# Designing a minibinder against an Acinetobacter KTSC domain-containing protein

A lone tyrosine stood out at this site on the KTSC domain-containing protein from Acinetobacter. It sat on a loop beside a glutamate-rich helix, which led through another loop into a strand.

Target sequence: MNEDLLTLRLAVQNALLGYTTHELRAVYVKISNKIIYLTMIFDGEISEYWSEIAPEIGTEIISHFSNHSIHENFMRKDYPEKLNFPDFICVYKRYEK

Starting minibinder, 63 residues: MSMRELLRKLRKLVRENPLTEDDIEKIIEAIKRLYGVSEEDAQKLRNVLRQLIQERREARRSQ

Predicted starting complex, target first:
């Protein structure tokens, strides 16, 4: 059983609840060496809303971990560019197609 | 005050002030007095402050 990964998946869902918009394509996470890697993928230029909210998502996630750090990667990859993040777990994906 | 709003305020505080790890417990004690947060929530705030202070320190060193 991977308790940290379970906690991370739940923390991400709670942090996203009520804040997602159409521009957010997907969210990917990975834990390696006590570092949480948070990748959020946006369609189009990252808005003022997301430039403020995305870091707040990361802050809320790390609040659940006393022995980890977090590294965020907020990037633009416009639809229909395919998303390929090996070794990451997809925890959110908007409807596409 | 919700946890999300409190975390937003902490991000602003660390951005605008040169805090160190020595300041964490002082800030947490003040928050507990002002808002009466549980020890569970206080621990979440410690986790956040530690991360934010470390990020600011690392950003300053890379400049």

All structures and outcomes here were computed, so each verdict reflects a predicted interface and not a measured affinity. The binder met the target with helices 1 and 3. Each candidate was made from the best design so far, called the reference, and compared with it. Edited residues always belong to the binder.

## 1. Arg11Glu

Arg11, on helix 1, lay against target Pro55 and hydrogen-bonded to target Thr59. With glutamate there, predicted affinity decreased, and the starting design remained the reference.

The model could not place this candidate reliably. A likely reason is that the edit brought a negative charge near target Glu56 while removing a long hydrogen-bond donor.

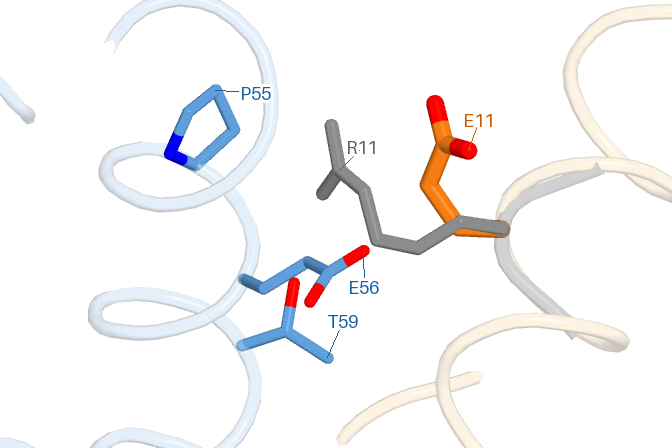
Arg11Glu overlaid on the reference pose, with the old side chain in gray, the new one in orange and target Pro55, Glu56 and Thr59 in blue. The close-ups each come from a single predicted structure, whose polar contacts are dashed; the discussion ignores those that don't recur across predictions.

## 2. Leu34Glu

Leu34 sat on helix 2 and had no lasting contact with the target. The candidate came out far ahead in the prediction and became the reference.

Glu34 made no lasting contact either, so the contacts do not explain the gain. An effect on the binder's own fold or charge distribution is possible.

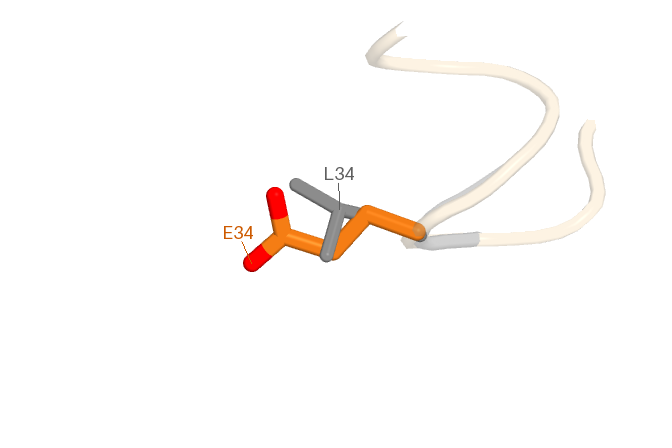
Leu34Glu, with no target residue near enough to draw.

## 3. Arg11Lys

In the new reference, Arg11 rested on target Pro55. Substituting lysine made the binder far less likely to bind, by the model.

Lys11 touched and hydrogen-bonded to target Thr59 instead. On helix 3, Arg50 lost its bond to the backbone of target Ser66, and Gln51 lost its contact with target Ile62 and its bond to the Ile70 backbone. Positive charge alone was apparently insufficient: arginine's reach and flat guanidinium group may have helped seat the whole binder.

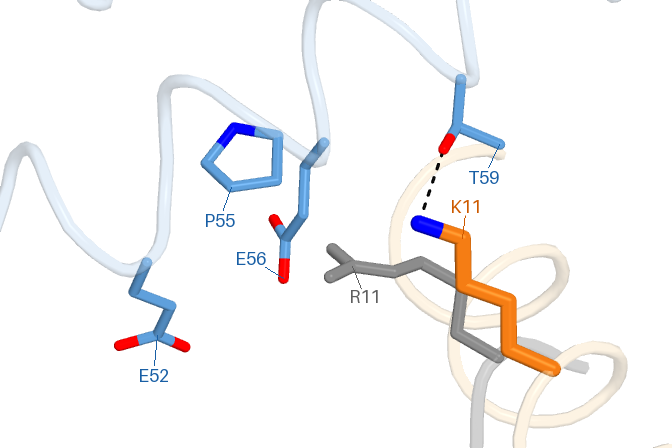
Arg11Lys beside target Glu52, Pro55, Glu56 and Thr59.

## 4. Asn47Tyr

Asn47, on helix 3, hydrogen-bonded to the backbone of target Ser63 and nestled against Ser63, Phe65 and Ser66. The tyrosine candidate came out behind in the prediction.

Tyr47 still touched target Phe65 and Ser66 but bonded to the His68 backbone instead. Binder Arg4 gained contacts, while Val48, Arg50 and Gln51 lost some. The large ring probably shifted helix 3 at a spot better suited to a small amide.

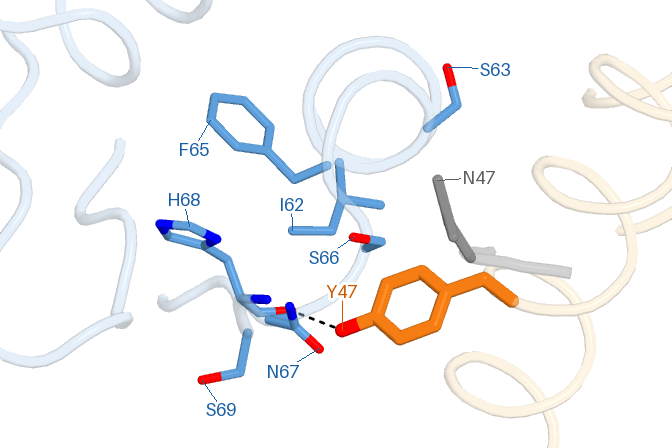
Asn47Tyr with target Ser63, Phe65, Ser66 and His68.

## 5. Lys44Trp

Lys44, on helix 3, leaned on target Ser63. Predicted affinity fell sharply with tryptophan in its place.

No dependable pose emerged. A rigid, bulky indole may have fitted poorly where a flexible lysine could lie along the target and leave its charge in water.

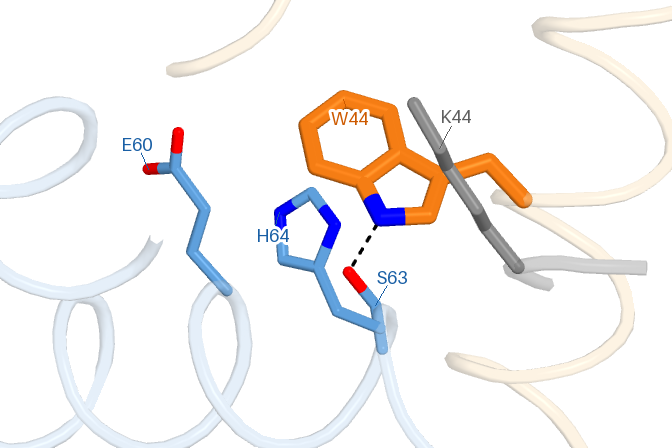
Lys44Trp near target Glu60, Ser63 and His64.

## 6. Arg8His

Arg8, on helix 1, formed a salt bridge with target Glu56. By the model, histidine left the design less likely to bind.

His8 still touched Glu56 and hydrogen-bonded to it, but the salt bridge was gone. Histidine is mostly uncharged at neutral pH, so the result suggests that charge mattered opposite this acidic helix.

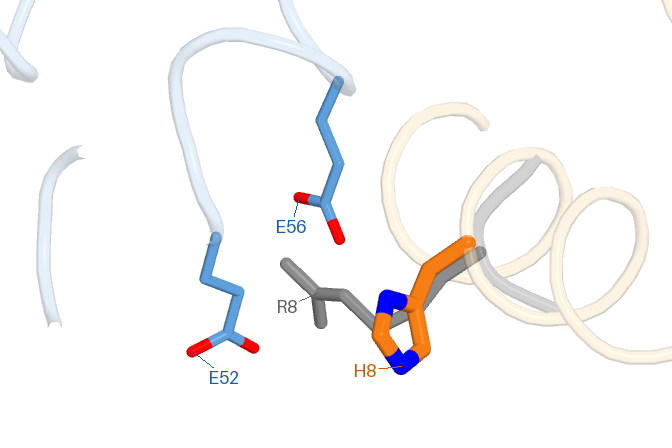
Arg8His with target Glu52 and Glu56.

## 7. Arg4Asp

Arg4, on helix 1, lay against target Tyr19, hydrogen-bonded to it and to the Ala15 backbone, and formed a salt bridge with target Glu60. Aspartate put the candidate far behind in the prediction.

The model found no trustworthy arrangement of the complex. Aspartate was presumably too short to reach the tyrosine loop, unable to donate the same hydrogen bonds, and repelled by Glu60.

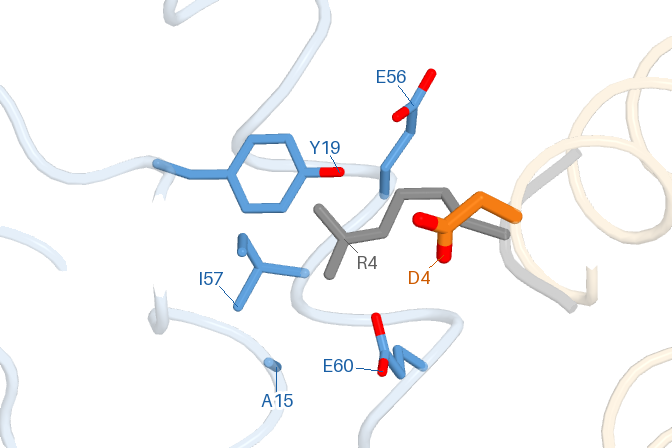
Arg4Asp overlaid on the reference pose, with target Ala15, Tyr19, Glu56 and Glu60.

## 8. Pro18Asp/Ala30Glu/Lys44Leu/Gln51Glu

Pro18, in a loop, and Ala30, on helix 2, had no persistent target partners. Lys44 touched target Ser63, while Gln51 lay against target Ile62, Ser69 and Ile70 and bonded to the Ile70 backbone. Together the edits caused a large decrease in predicted affinity.

The binder's position became uncertain, and no single edit can be blamed. All four made its net charge more negative, which may have been too much next to an acidic site.

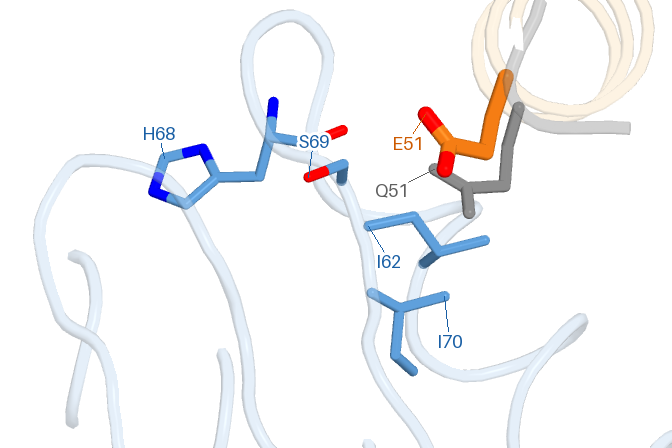
The Gln51Glu edit with target Ile62, His68, Ser69 and Ile70.

## 9. Arg11Glu

The first edit returned, now in the reference carrying Glu34, where Arg11 touched target Pro55. This time the candidate came out far behind in the prediction.

Again there was no reliable pose. Taken with the lysine result, this suggests that the position depended on arginine's shape, probably along with its charge.

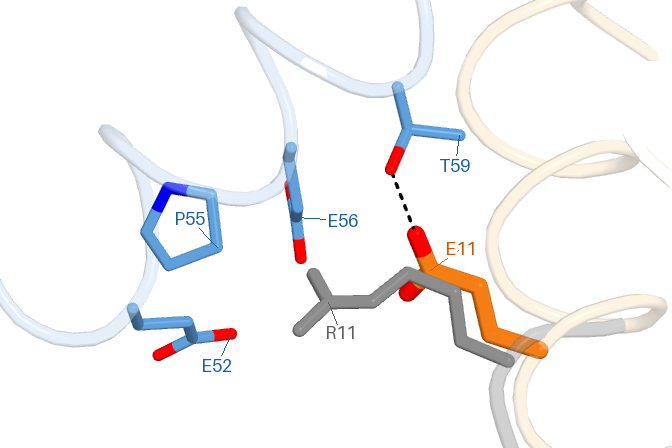
Arg11Glu near target Glu52, Pro55, Glu56 and Thr59.

## 10. Glu21Gln

Glu21, on helix 2, made no consistent contact with the target. Predicted affinity increased with glutamine, and the edit was carried forward.

Gln21 had no regular partner either, leaving the gain unexplained by contacts. Removing a negative charge could have eased long-range repulsion, but Leu34Glu had added one and helped, so net charge was no general guide.

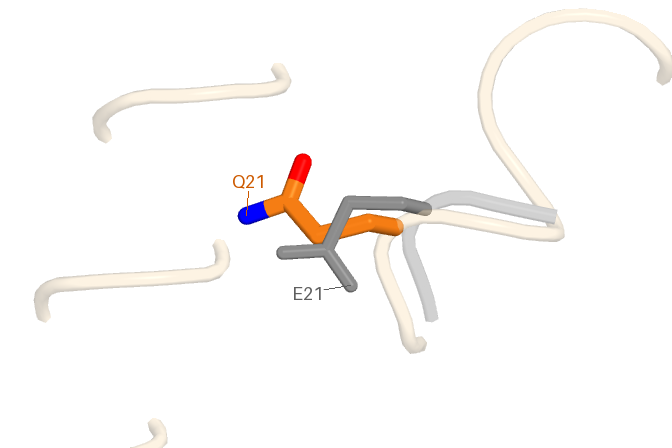
Glu21Gln, with no target residue within drawing range.

## 11. Leu52Glu

Leu52, on helix 3, only grazed target Thr59. The glutamate candidate was much less likely to bind, by the model.

It could not be placed with confidence, a result that so light a contact hardly explains. Leucine may have supported the packing of the binder's helices, where a partly buried charge would be costly.

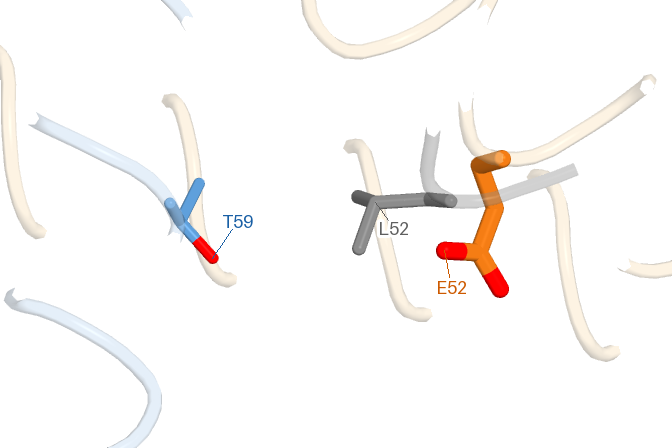
Leu52Glu beside target Thr59.

## 12. Arg11Glu/Asn47Gln/Arg50Gly/Gln51Asn

Arg11 contacted target Pro55 and Thr59. The others hydrogen-bonded to the target's backbone: Asn47 at Ser63, Arg50 at Phe65, Ser66 and His68, and Gln51 at Ile70. Predicted affinity dropped steeply for the combination.

The model settled on no clear pose. Arg11Glu had already been harmful alone, so the other edits cannot be judged separately. In general, glycine weakens a helix, and changing an amide's reach can misalign its hydrogen bonds.

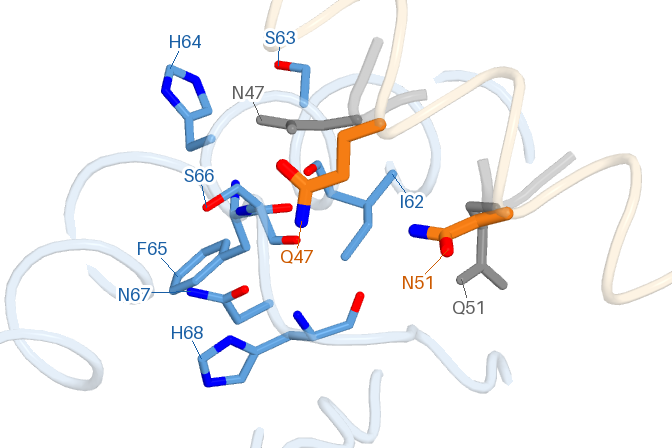
Asn47Gln and Gln51Asn overlaid on the reference pose, along target Ile62 through His68.

## 13. Leu7Ile/Arg8Glu/Val48Ile/Leu52Phe

Leu7 sat against target Thr59 and Glu60, and Arg8 paired with target Glu56. Val48 rested on target Thr59 and Ser63, and Leu52 brushed Thr59. The prediction placed this candidate far behind the reference.

No credible pose remained to inspect. Reversing the charge opposite Glu56 and crowding the surface around Thr59 were both plausible causes, but neither was isolated.

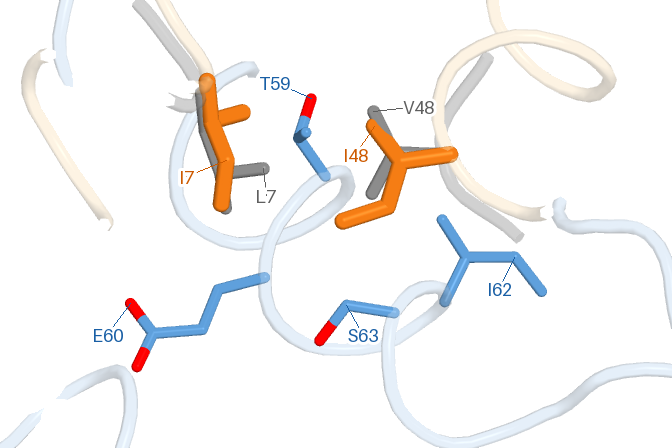
Val48Ile and Leu7Ile overlaid on the reference pose, with target Thr59, Glu60, Ile62 and Ser63.

## 14. Glu55Lys

Glu55, on helix 3, sat close to another negative side chain, target Glu72. With lysine the design was more likely to bind, by the model, and it became the reference.

Lys55 formed a salt bridge with Glu72 and bonded to the backbone of target Ile70. On helix 1, Arg4 gained a hydrogen bond to the target's Leu17 backbone, and Arg8 to target Tyr19. Relief of the repulsion probably helped, perhaps along with the new attraction.

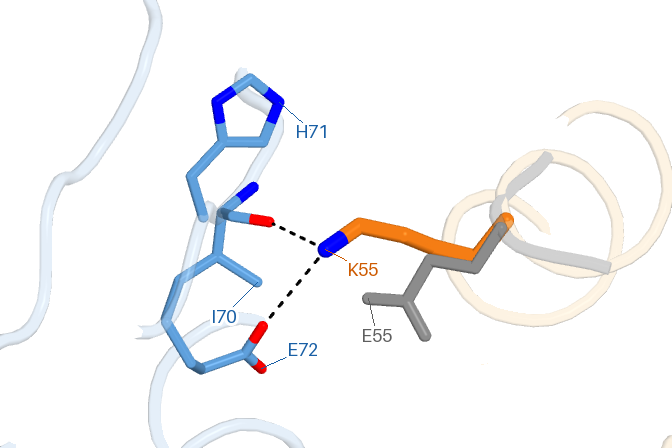
Glu55Lys with target Ile70, His71 and Glu72.

## 15. Val48Ala

Val48 faced the target helix, touching Thr59 and Ser63. The alanine candidate came out ahead in the prediction and was kept.

Ala48 only skimmed target Thr59, Ile62 and Ser63, but binder Arg11 now reached target Glu56 and binder Lys44 reached target His64. The smaller side chain may have let the helices settle closer together. Alanine also favors helix formation more than valine does.

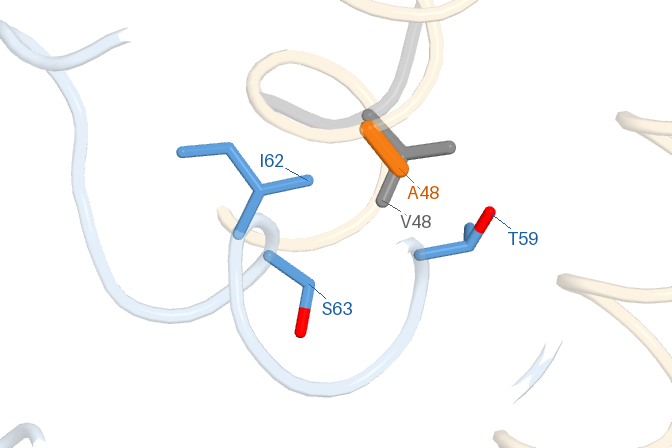
Val48Ala opposite target Thr59, Ile62 and Ser63.

## 16. Gln51Glu

Gln51 touched target Ile62, Ser69 and Ile70 and hydrogen-bonded to the Ile70 backbone. Predicted affinity was essentially unchanged by glutamate, so the reference stayed as it was.

Glu51 kept those contacts, and binder Lys55 additionally touched target Ile70. Glutamine and glutamate have similar shapes and both accept hydrogen bonds, which likely mattered more here than charge.

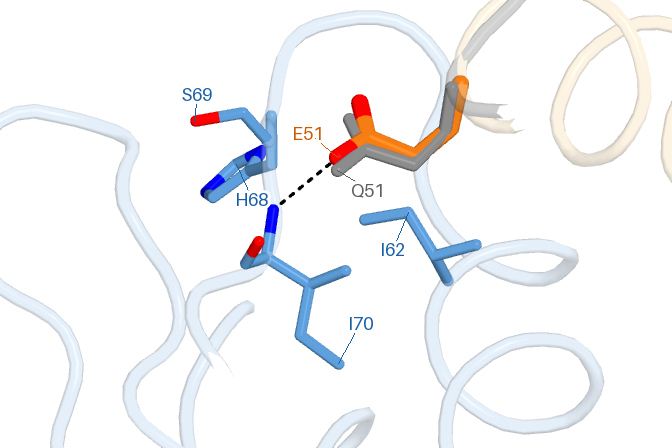
Gln51Glu beside target Ile62, His68, Ser69 and Ile70.

## 17. Val37Leu/Gln51Glu/Gln54Arg/Lys55Gln

Val37, in a loop, and Gln54, on helix 3, lacked stable target contacts. Gln51 met target Ile62, Ser69 and Ile70, while Lys55 bonded to the Ile70 backbone and paired with target Glu72. Predicted affinity increased, and all four edits entered the reference.

Leu37 still had no regular partner, Glu51 preserved the glutamine's contacts, and Arg54 lightly brushed target Ser69 and Ile70. Gln55 hydrogen-bonded to Glu72, and binder Leu7 and Ala48 gained contact with target Ser63. No single edit can take the credit, though Gln51Glu alone had been neutral. The salt bridge to Glu72 appeared dispensable in this setting.

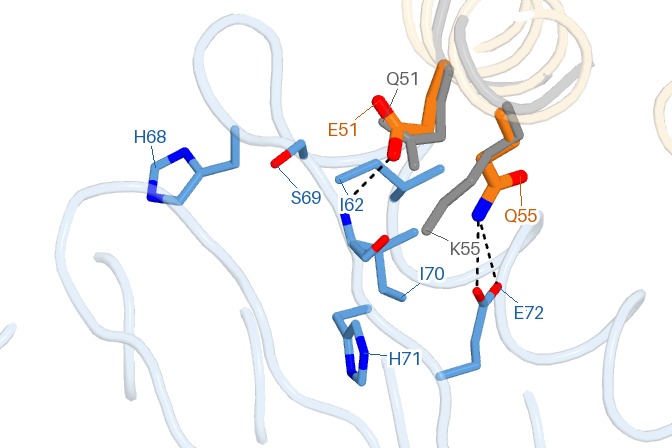
Gln51Glu and Lys55Gln with target Ile62, Ser69, Ile70 and Glu72.

## 18. Asn47Leu

Asn47 still bonded to the backbone of target Ser63 and touched Ser63, Phe65 and Ser66. Leucine came out behind in the prediction and was not kept.

Leu47 touched the same residues but could not make the hydrogen bond, and binder Leu7 and Ala48 lost contact with target Ser63. Tyrosine had given up the same bond, suggesting that it helped position the binder.

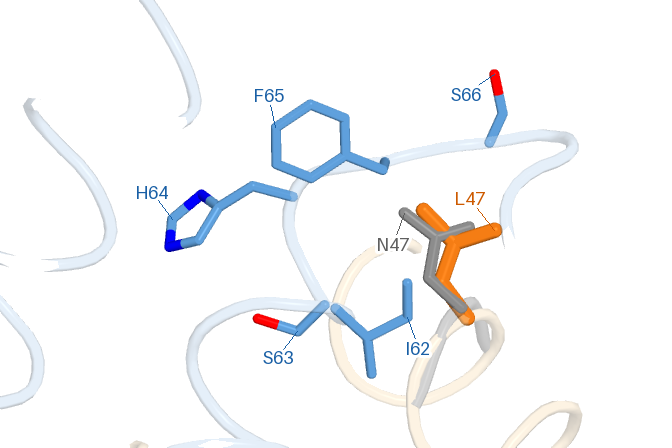
Asn47Leu near target Ser63, Phe65 and Ser66.

## The resulting design

The best design overall was candidate 17: MSMRELLRKLRKLVRENPLTQDDIEKIIEAIKREYGLSEEDAQKLRNALRELIRQRREARRSQ

It carried Glu21Gln/Leu34Glu/Val37Leu/Val48Ala/Gln51Glu/Gln54Arg/Glu55Gln relative to the start. It came out far ahead of that design in the prediction, with a confidently modelled interface.

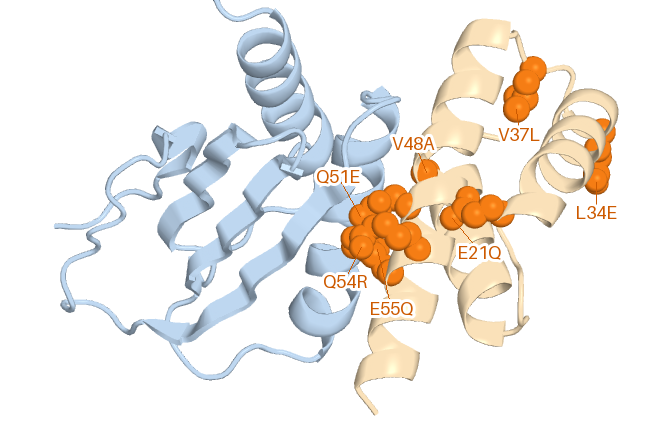
The whole final complex, with the target in pale blue, the binder in pale orange and side chains that differ from the start as orange spheres.

## What this target wants from a binder

On helix 1, the predictions favored arginines facing the target's acidic helix and tyrosine loop. Arg4 engaged target Tyr19, Glu60 and nearby backbone, Arg8 met target Glu56 and Tyr19, and Arg11 covered target Pro55, Glu56 and Thr59. Leu7 supplied nonpolar packing among them. Acidic replacements for these arginines were disfavored, as were histidine at position 8 and even lysine at 11.

On helix 3, the favored design hydrogen-bonded to the target's backbone through Asn47, Arg50 and position 51, where glutamine and glutamate served about equally. The predictions preferred a small alanine at 48, a flexible lysine at 44, and lysine or glutamine at 55 in place of an acid facing target Glu72. They argued against tryptophan at 44, tyrosine or leucine at 47, and glutamate in place of Leu52. They also favored Gln21 and Glu34 on helix 2, for reasons that contacts with the target did not reveal.